# Shaping a minibinder against ribosomal RNA large subunit methyltransferase H

The surface this binder covers is a patchwork of helices and loops, where leucine, proline and aromatic side chains lie among polar and charged ones. It belongs to ribosomal RNA large subunit methyltransferase H from Alphaproteobacteria, and the 92-residue minibinder meets it with helices 1 and 3. All structures here are computed models, and all outcomes are predictions rather than measurements.

Target sequence: MTIRIYAINKLKNGPEQQLFKAYLDRMTWPVKINEIQVKQGAPSKSQESQQILKALKPDDCLILLDETGKNLSTHELLSLITEIQTQKNKVPAFAIGGAEGHSDEIRAKASYAIAFGQQTWPHKLVRVMLMEQVYRCQSLAQGHPYHKS

Starting binder: GSSSSSSREEAERELRRLIRLALELYEEVVENGPRDKGFAEFLRLFRMARRIYRDHFGGDEQLENFFGVIEIIVELFERELEKEKKKRKKKS

Each design makes one or two replacements in the template, meaning the best binder so far.

1. Q: Binder Gly68, on helix 3, has no lasting contact with the target. Does G68R show enhanced affinity over the template? A: No, predicted affinity is comparable, and the template stays. The arginine rests against target Arg136, so repulsion between like charges may cancel the benefit of added contact.

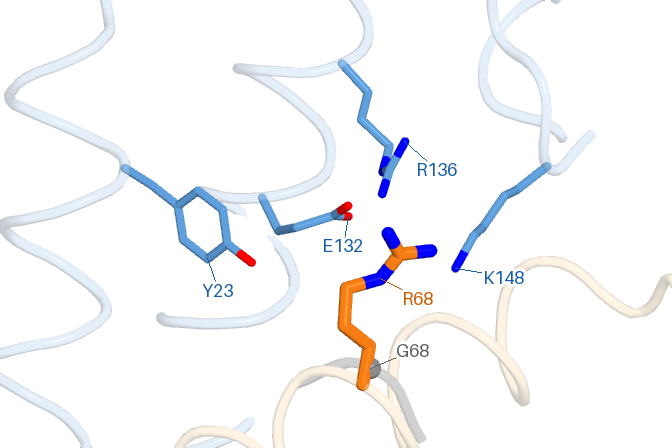
G68R near target Tyr23, Glu132, Arg136 and Lys148, with the old side chain gray, the new one orange and target residues blue. Here and below, any dashes link polar atoms that lie close in one sampled model; the text follows the consensus of the predictions, so the two can differ.

2. Q: On helix 3, binder Gln62 hydrogen-bonds to the target's Leu72 backbone and lies against its Phe116 and Gly117. Binder Asn65 touches target Met129 and hydrogen-bonds to Glu132. Were the binder to carry Q62H/N65H, how would it fare? A: Likely on par with the template, which is kept. His62 reproduces the glutamine's contacts, while His65 hydrogen-bonds to target Gln133 and Arg136 instead, apparently an even trade.

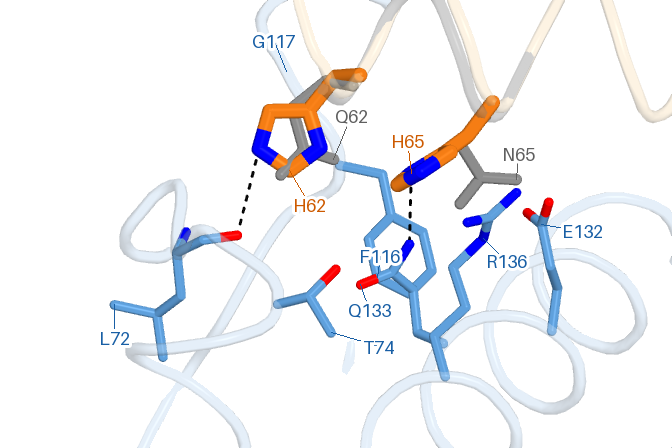
Q62H/N65H with target Leu72, Phe116, Gly117, Glu132, Gln133 and Arg136.

3. Q: Q62N shortens the binder side chain that reaches the target's Leu72 backbone. How does it change affinity? A: The prediction leaves it about unchanged, so Gln62 stays. Asparagine still meets target Phe116 and Gly117 but loses the hydrogen bond, suggesting that this bond is dispensable.

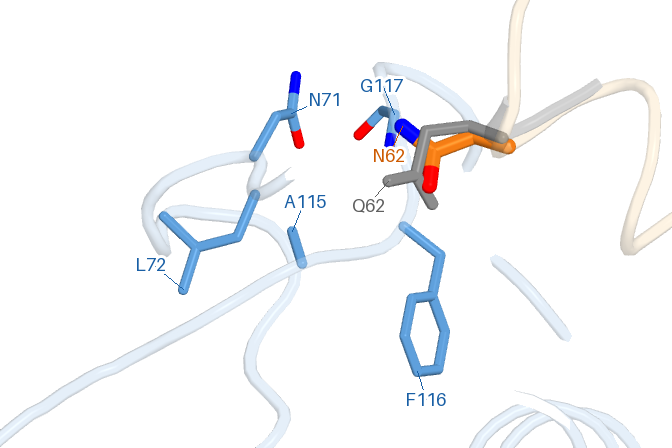
Q62N beside target Leu72, Phe116 and Gly117.

4. Q: On helix 1, binder Glu12 grazes target Gln118, and binder Arg16 hydrogen-bonds to it. Is binding gained or reduced with E12D/R16K? A: Neither, as modelled, and the template stands. Asp12 falls out of contact, but Lys16 maintains the hydrogen bond, so little seems to be lost.

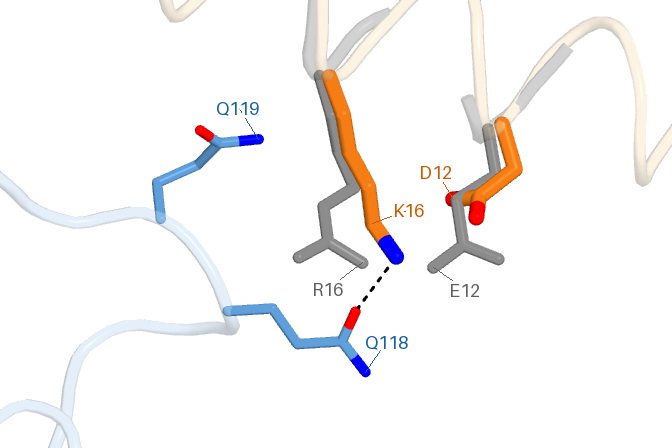
E12D/R16K near target Gln118 and Gln119.

5. Q: Binder Arg17, on helix 1, has no regular target partner. Binder Glu61, on helix 3, touches target Ser73 and hydrogen-bonds to Thr74. What happens to binding if we go with R17D/E61D? A: Predicted binding is roughly unchanged, and neither replacement is adopted. Asp17 stays out of contact, and Asp61 holds on to target Thr74. The binder's lost contacts with target Ser73 and Gly117 appear to cost little.

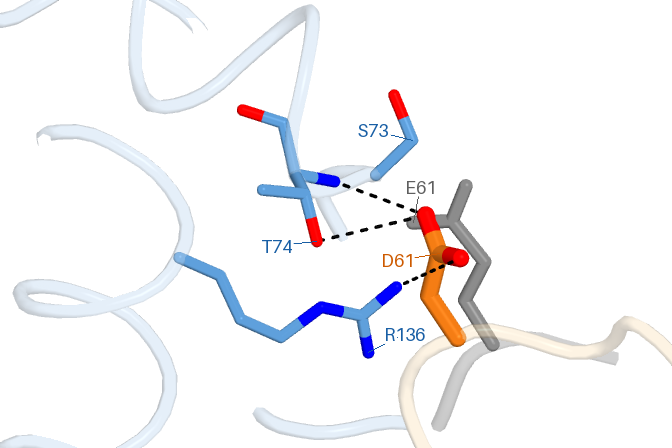
E61D with target Ser73, Thr74 and Arg136.

6. Q: Binder Glu64, on helix 3, only brushes target Arg136 and Lys148. Is binding preserved with E64Q? A: Yes, essentially preserved in the prediction, with no change of template. Glutamine still skims target Arg136, and binder Asn65 loses its hydrogen bond to target Glu132. A charge this peripheral probably contributes little.

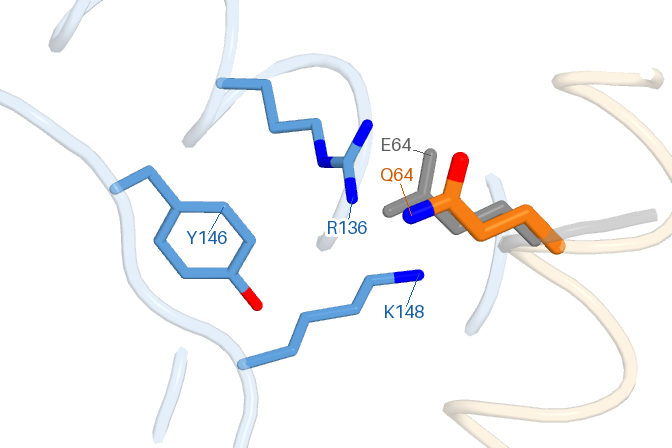
E64Q near target Arg136, Tyr146 and Lys148.

7. Q: Binder Ile19, on helix 1, sits against target Gln119 and Trp121. Does I19F enhance affinity? A: No, computed affinity is comparable, so Ile19 remains. The ring keeps the same partners. Elsewhere the binder picks up contacts with target Lys12, Phe116 and Arg136, while its Glu61 lets go of target Ser73 and Thr74. These shifts may balance out.

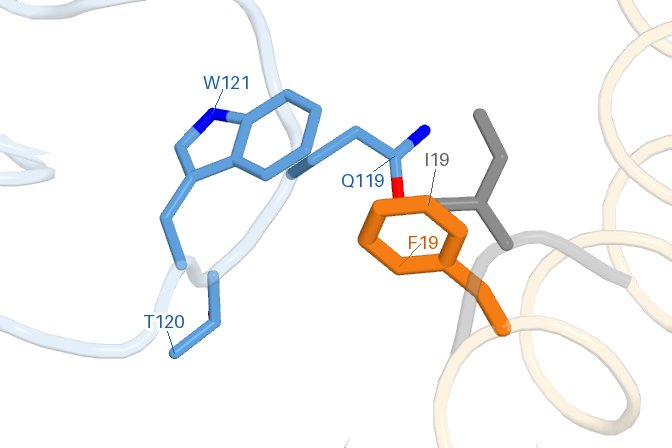
I19F beside target Gln119, Thr120 and Trp121.

8. Q: Binder Ile73, on helix 3, contacts target Pro15. Were the binder to carry I73L, how would it fare? A: It is predicted to bind better, and becomes the template. Leucine reaches target Glu16 and Leu19 as well as Pro15, so branching farther from the backbone seems to suit this patch. The backbones of binder Val30 and Glu31 also gain hydrogen bonds to target Lys12, although bonds to the side chains of target Thr74 and Glu132 lapse.

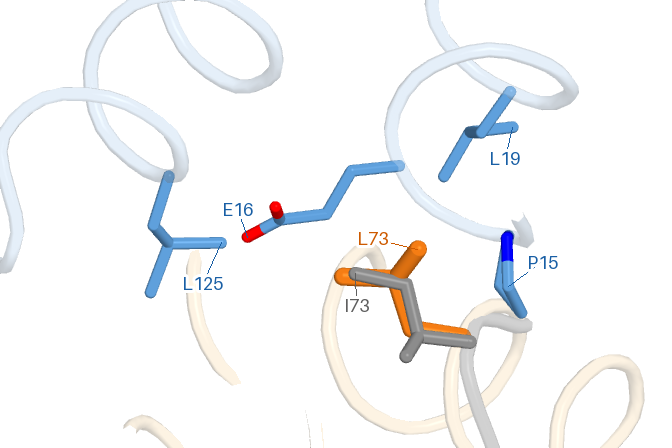
I73L with target Pro15, Glu16, Leu19 and Leu125.

9. Q: Binder Gln62 still bonds to the target's Leu72 backbone and touches its Phe116 and Gly117. Is binding gained or reduced with Q62D? A: Predicted binding is greatly reduced, and the template stays. Aspartate keeps the packing and hydrogen-bonds to target Asn71 and the Gly117 backbone, so contacts alone hardly explain the drop. Since the similarly sized asparagine is tolerated in design 3, the likely cost is tucking a negative charge against these loops.

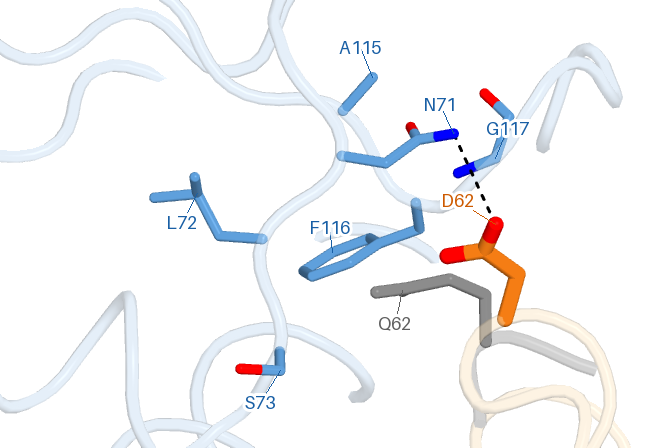
Q62D among target Asn71, Leu72, Phe116 and Gly117.

10. Q: Binder Arg16 lies along target Gln118 and hydrogen-bonds to it, while binder Glu80, on helix 3, just reaches target Pro15. Is binding gained or reduced with R16M/E80K? A: Sharply reduced in the model, so both are dropped. Met16 shifts to target Gln119, Lys80 finds no stable partner, and the hydrogen bonds to target Lys12 vanish. Losing these polar links may matter, but neither replacement can be singled out.

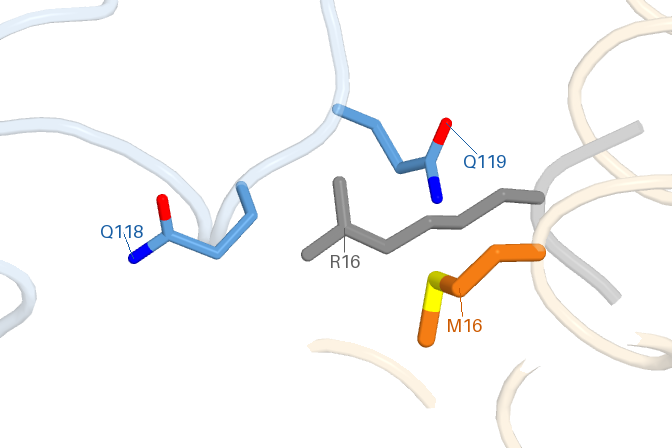
R16M near target Gln118 and Gln119.

11. Q: Binder Leu73 nestles against target Pro15, Glu16 and Leu19. What happens if we go with L73F? A: Predicted binding gets much weaker, and leucine stays. Phenylalanine keeps those partners and adds target Leu125, yet the bonds to target Lys12 disappear, as does binder Phe66's contact with target Met129. The bulkier ring may disturb how the whole binder sits.

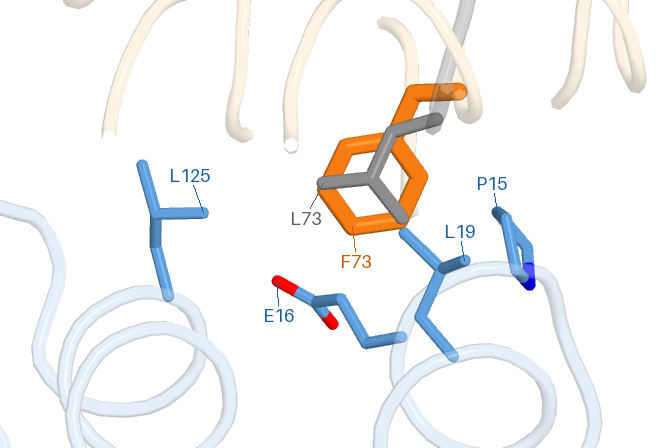
L73F with target Pro15, Glu16, Leu19 and Leu125.

12. Q: Binder Glu31, on helix 1, bonds through its backbone to target Lys12, and binder Asn65 now lightly touches target Glu132, Gln133 and Arg136. Is binding preserved with E31Y/N65D? A: No, it is predicted to fall steeply, and the template holds. Tyr31 leans on target Lys12 and hydrogen-bonds to Lys124. Asp65 bonds to target Gln133 and forms a salt bridge with Arg136, but sits near the negative Glu132. That repulsion, or the lost backbone bonds to target Lys12, could outweigh the gains.

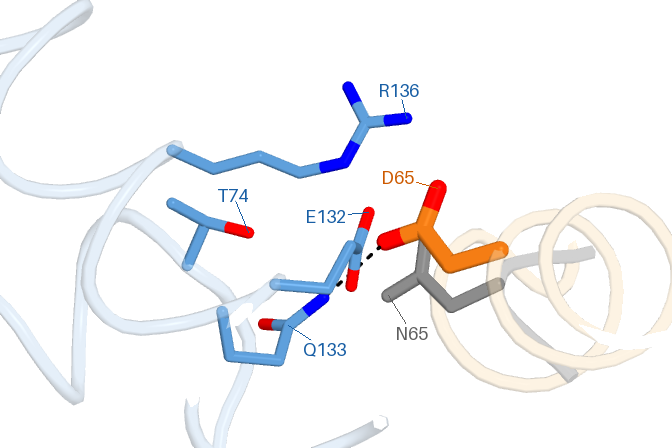
N65D beside target Glu132, Gln133 and Arg136.

13. Q: On helix 3, binder Gly68 still lacks a partner, and binder Ile70 touches target Leu125. Does G68R/I70M show enhanced affinity? A: Yes, predicted affinity is enhanced, and both replacements join Leu73 in the template. Arg68 remains against target Arg136 but now forms a salt bridge with Glu132, while Met70 keeps the contact with target Leu125. The bridge, absent in design 1, is a plausible contributor. However, I70M is never tested alone and the template has changed, so the credit cannot be divided.

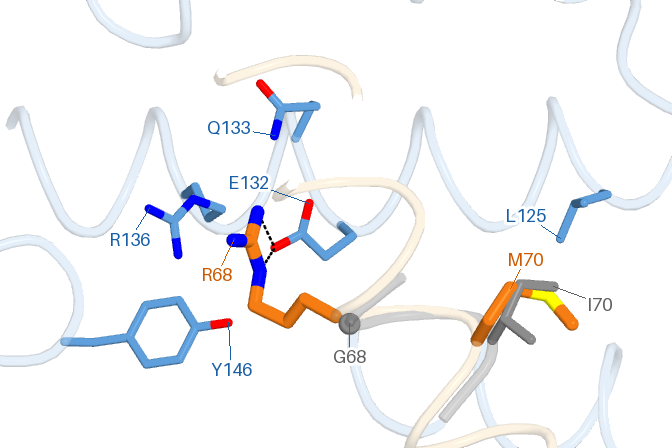
G68R/I70M with target Leu125, Glu132 and Arg136.

14. Q: Binder Arg16 now touches target Gln118 and bonds through its own backbone to target Gln119, while binder Phe66, on helix 3, rests on target Trp121. How would a binder carrying R16D/F66Y fare? A: Likely on par with the template, which is retained. Asp16 hydrogen-bonds to target Gln119 and Tyr66 still meets target Trp121. Keeping a polar link and an aromatic contact may be enough.

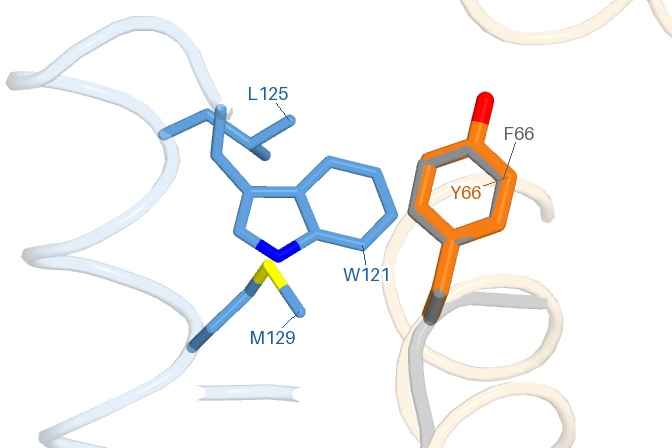
F66Y near target Trp121, Leu125 and Met129.

15. Q: L73Y replaces the binder leucine lying against target Pro15, Glu16 and Leu19. How does it change affinity? A: It is expected to lower it greatly, so Leu73 remains. Tyrosine loses touch with target Glu16, and the binder's bonds to target Lys12 break. As with phenylalanine, the ring is probably too large for this spot.

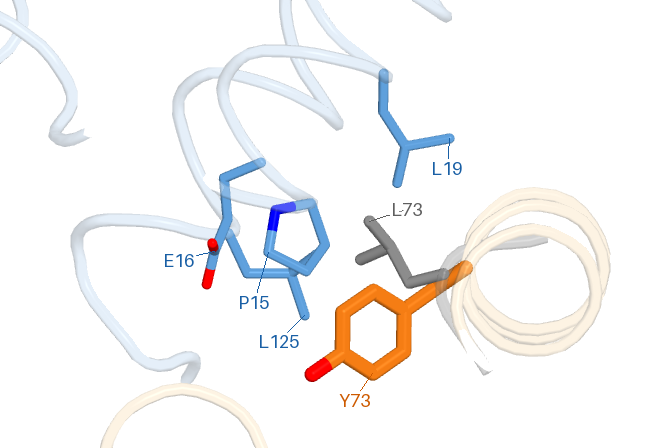
L73Y with target Pro15, Glu16, Leu19 and Leu125.

16. Q: Binder Val30, on helix 1, touches target Glu16 and bonds through its backbone to target Lys12. Binder Gln62 bonds to the backbones of target Leu72 and Gly117. Is binding gained or reduced with V30H/Q62V? A: Predicted binding is much reduced, and the template stays. His30 hydrogen-bonds to target Glu16 and Lys124, but the links to Lys12 go. Val62 lies against target Phe116 and Gly117 without hydrogen bonds. Either replacement, or both, could be responsible.

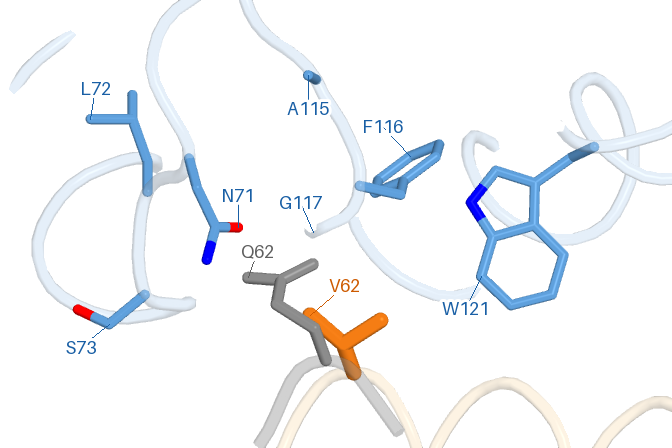
Q62V beside target Leu72, Phe116, Gly117 and Trp121.

The best binder overall is design 13, carrying G68R/I70M/I73L. It is predicted to bind far better than the start, and its interface is modelled with confidence.

Final binder: GSSSSSSREEAERELRRLIRLALELYEEVVENGPRDKGFAEFLRLFRMARRIYRDHFGGDEQLENFFRVMEILVELFERELEKEKKKRKKKS

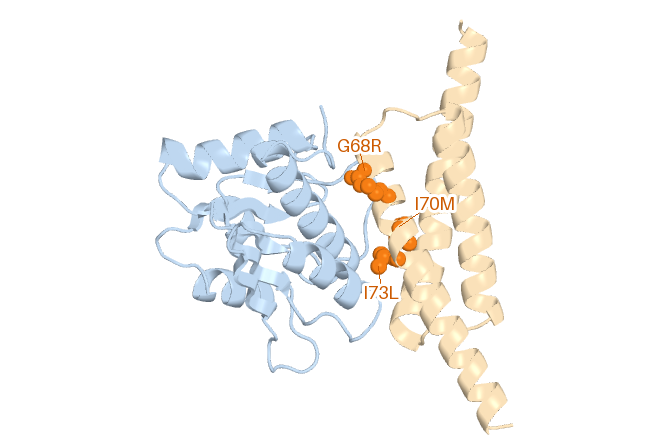
The final complex, with the target pale blue, the binder pale orange and side chains that differ from the start as orange spheres.

What does this target want? The predictions favor a largely hydrophobic binder face. Its Ile19, Leu23 and Phe66 meet target Trp121, its Tyr26 and Met70 meet target Leu125, and its Ile72, Leu73, Leu76 and Phe77 cover target Pro15 and Leu19. The clearest preference is at binder position 73, where leucine beats isoleucine and both phenylalanine and tyrosine fare far worse than leucine.

Around that face, the predictions favor a neutral polar side chain at binder position 62, and Arg68 facing target Glu132 in company with binder Met70. Binder position 16 accepts arginine, lysine or aspartate, each keeping a polar link to the target. Aspartate at 62 is best avoided, as are the pairs R16M/E80K, E31Y/N65D and V30H/Q62V. Most of the large predicted losses also break the backbone hydrogen bonds from binder Val30 and Glu31 to target Lys12, so those look worth preserving.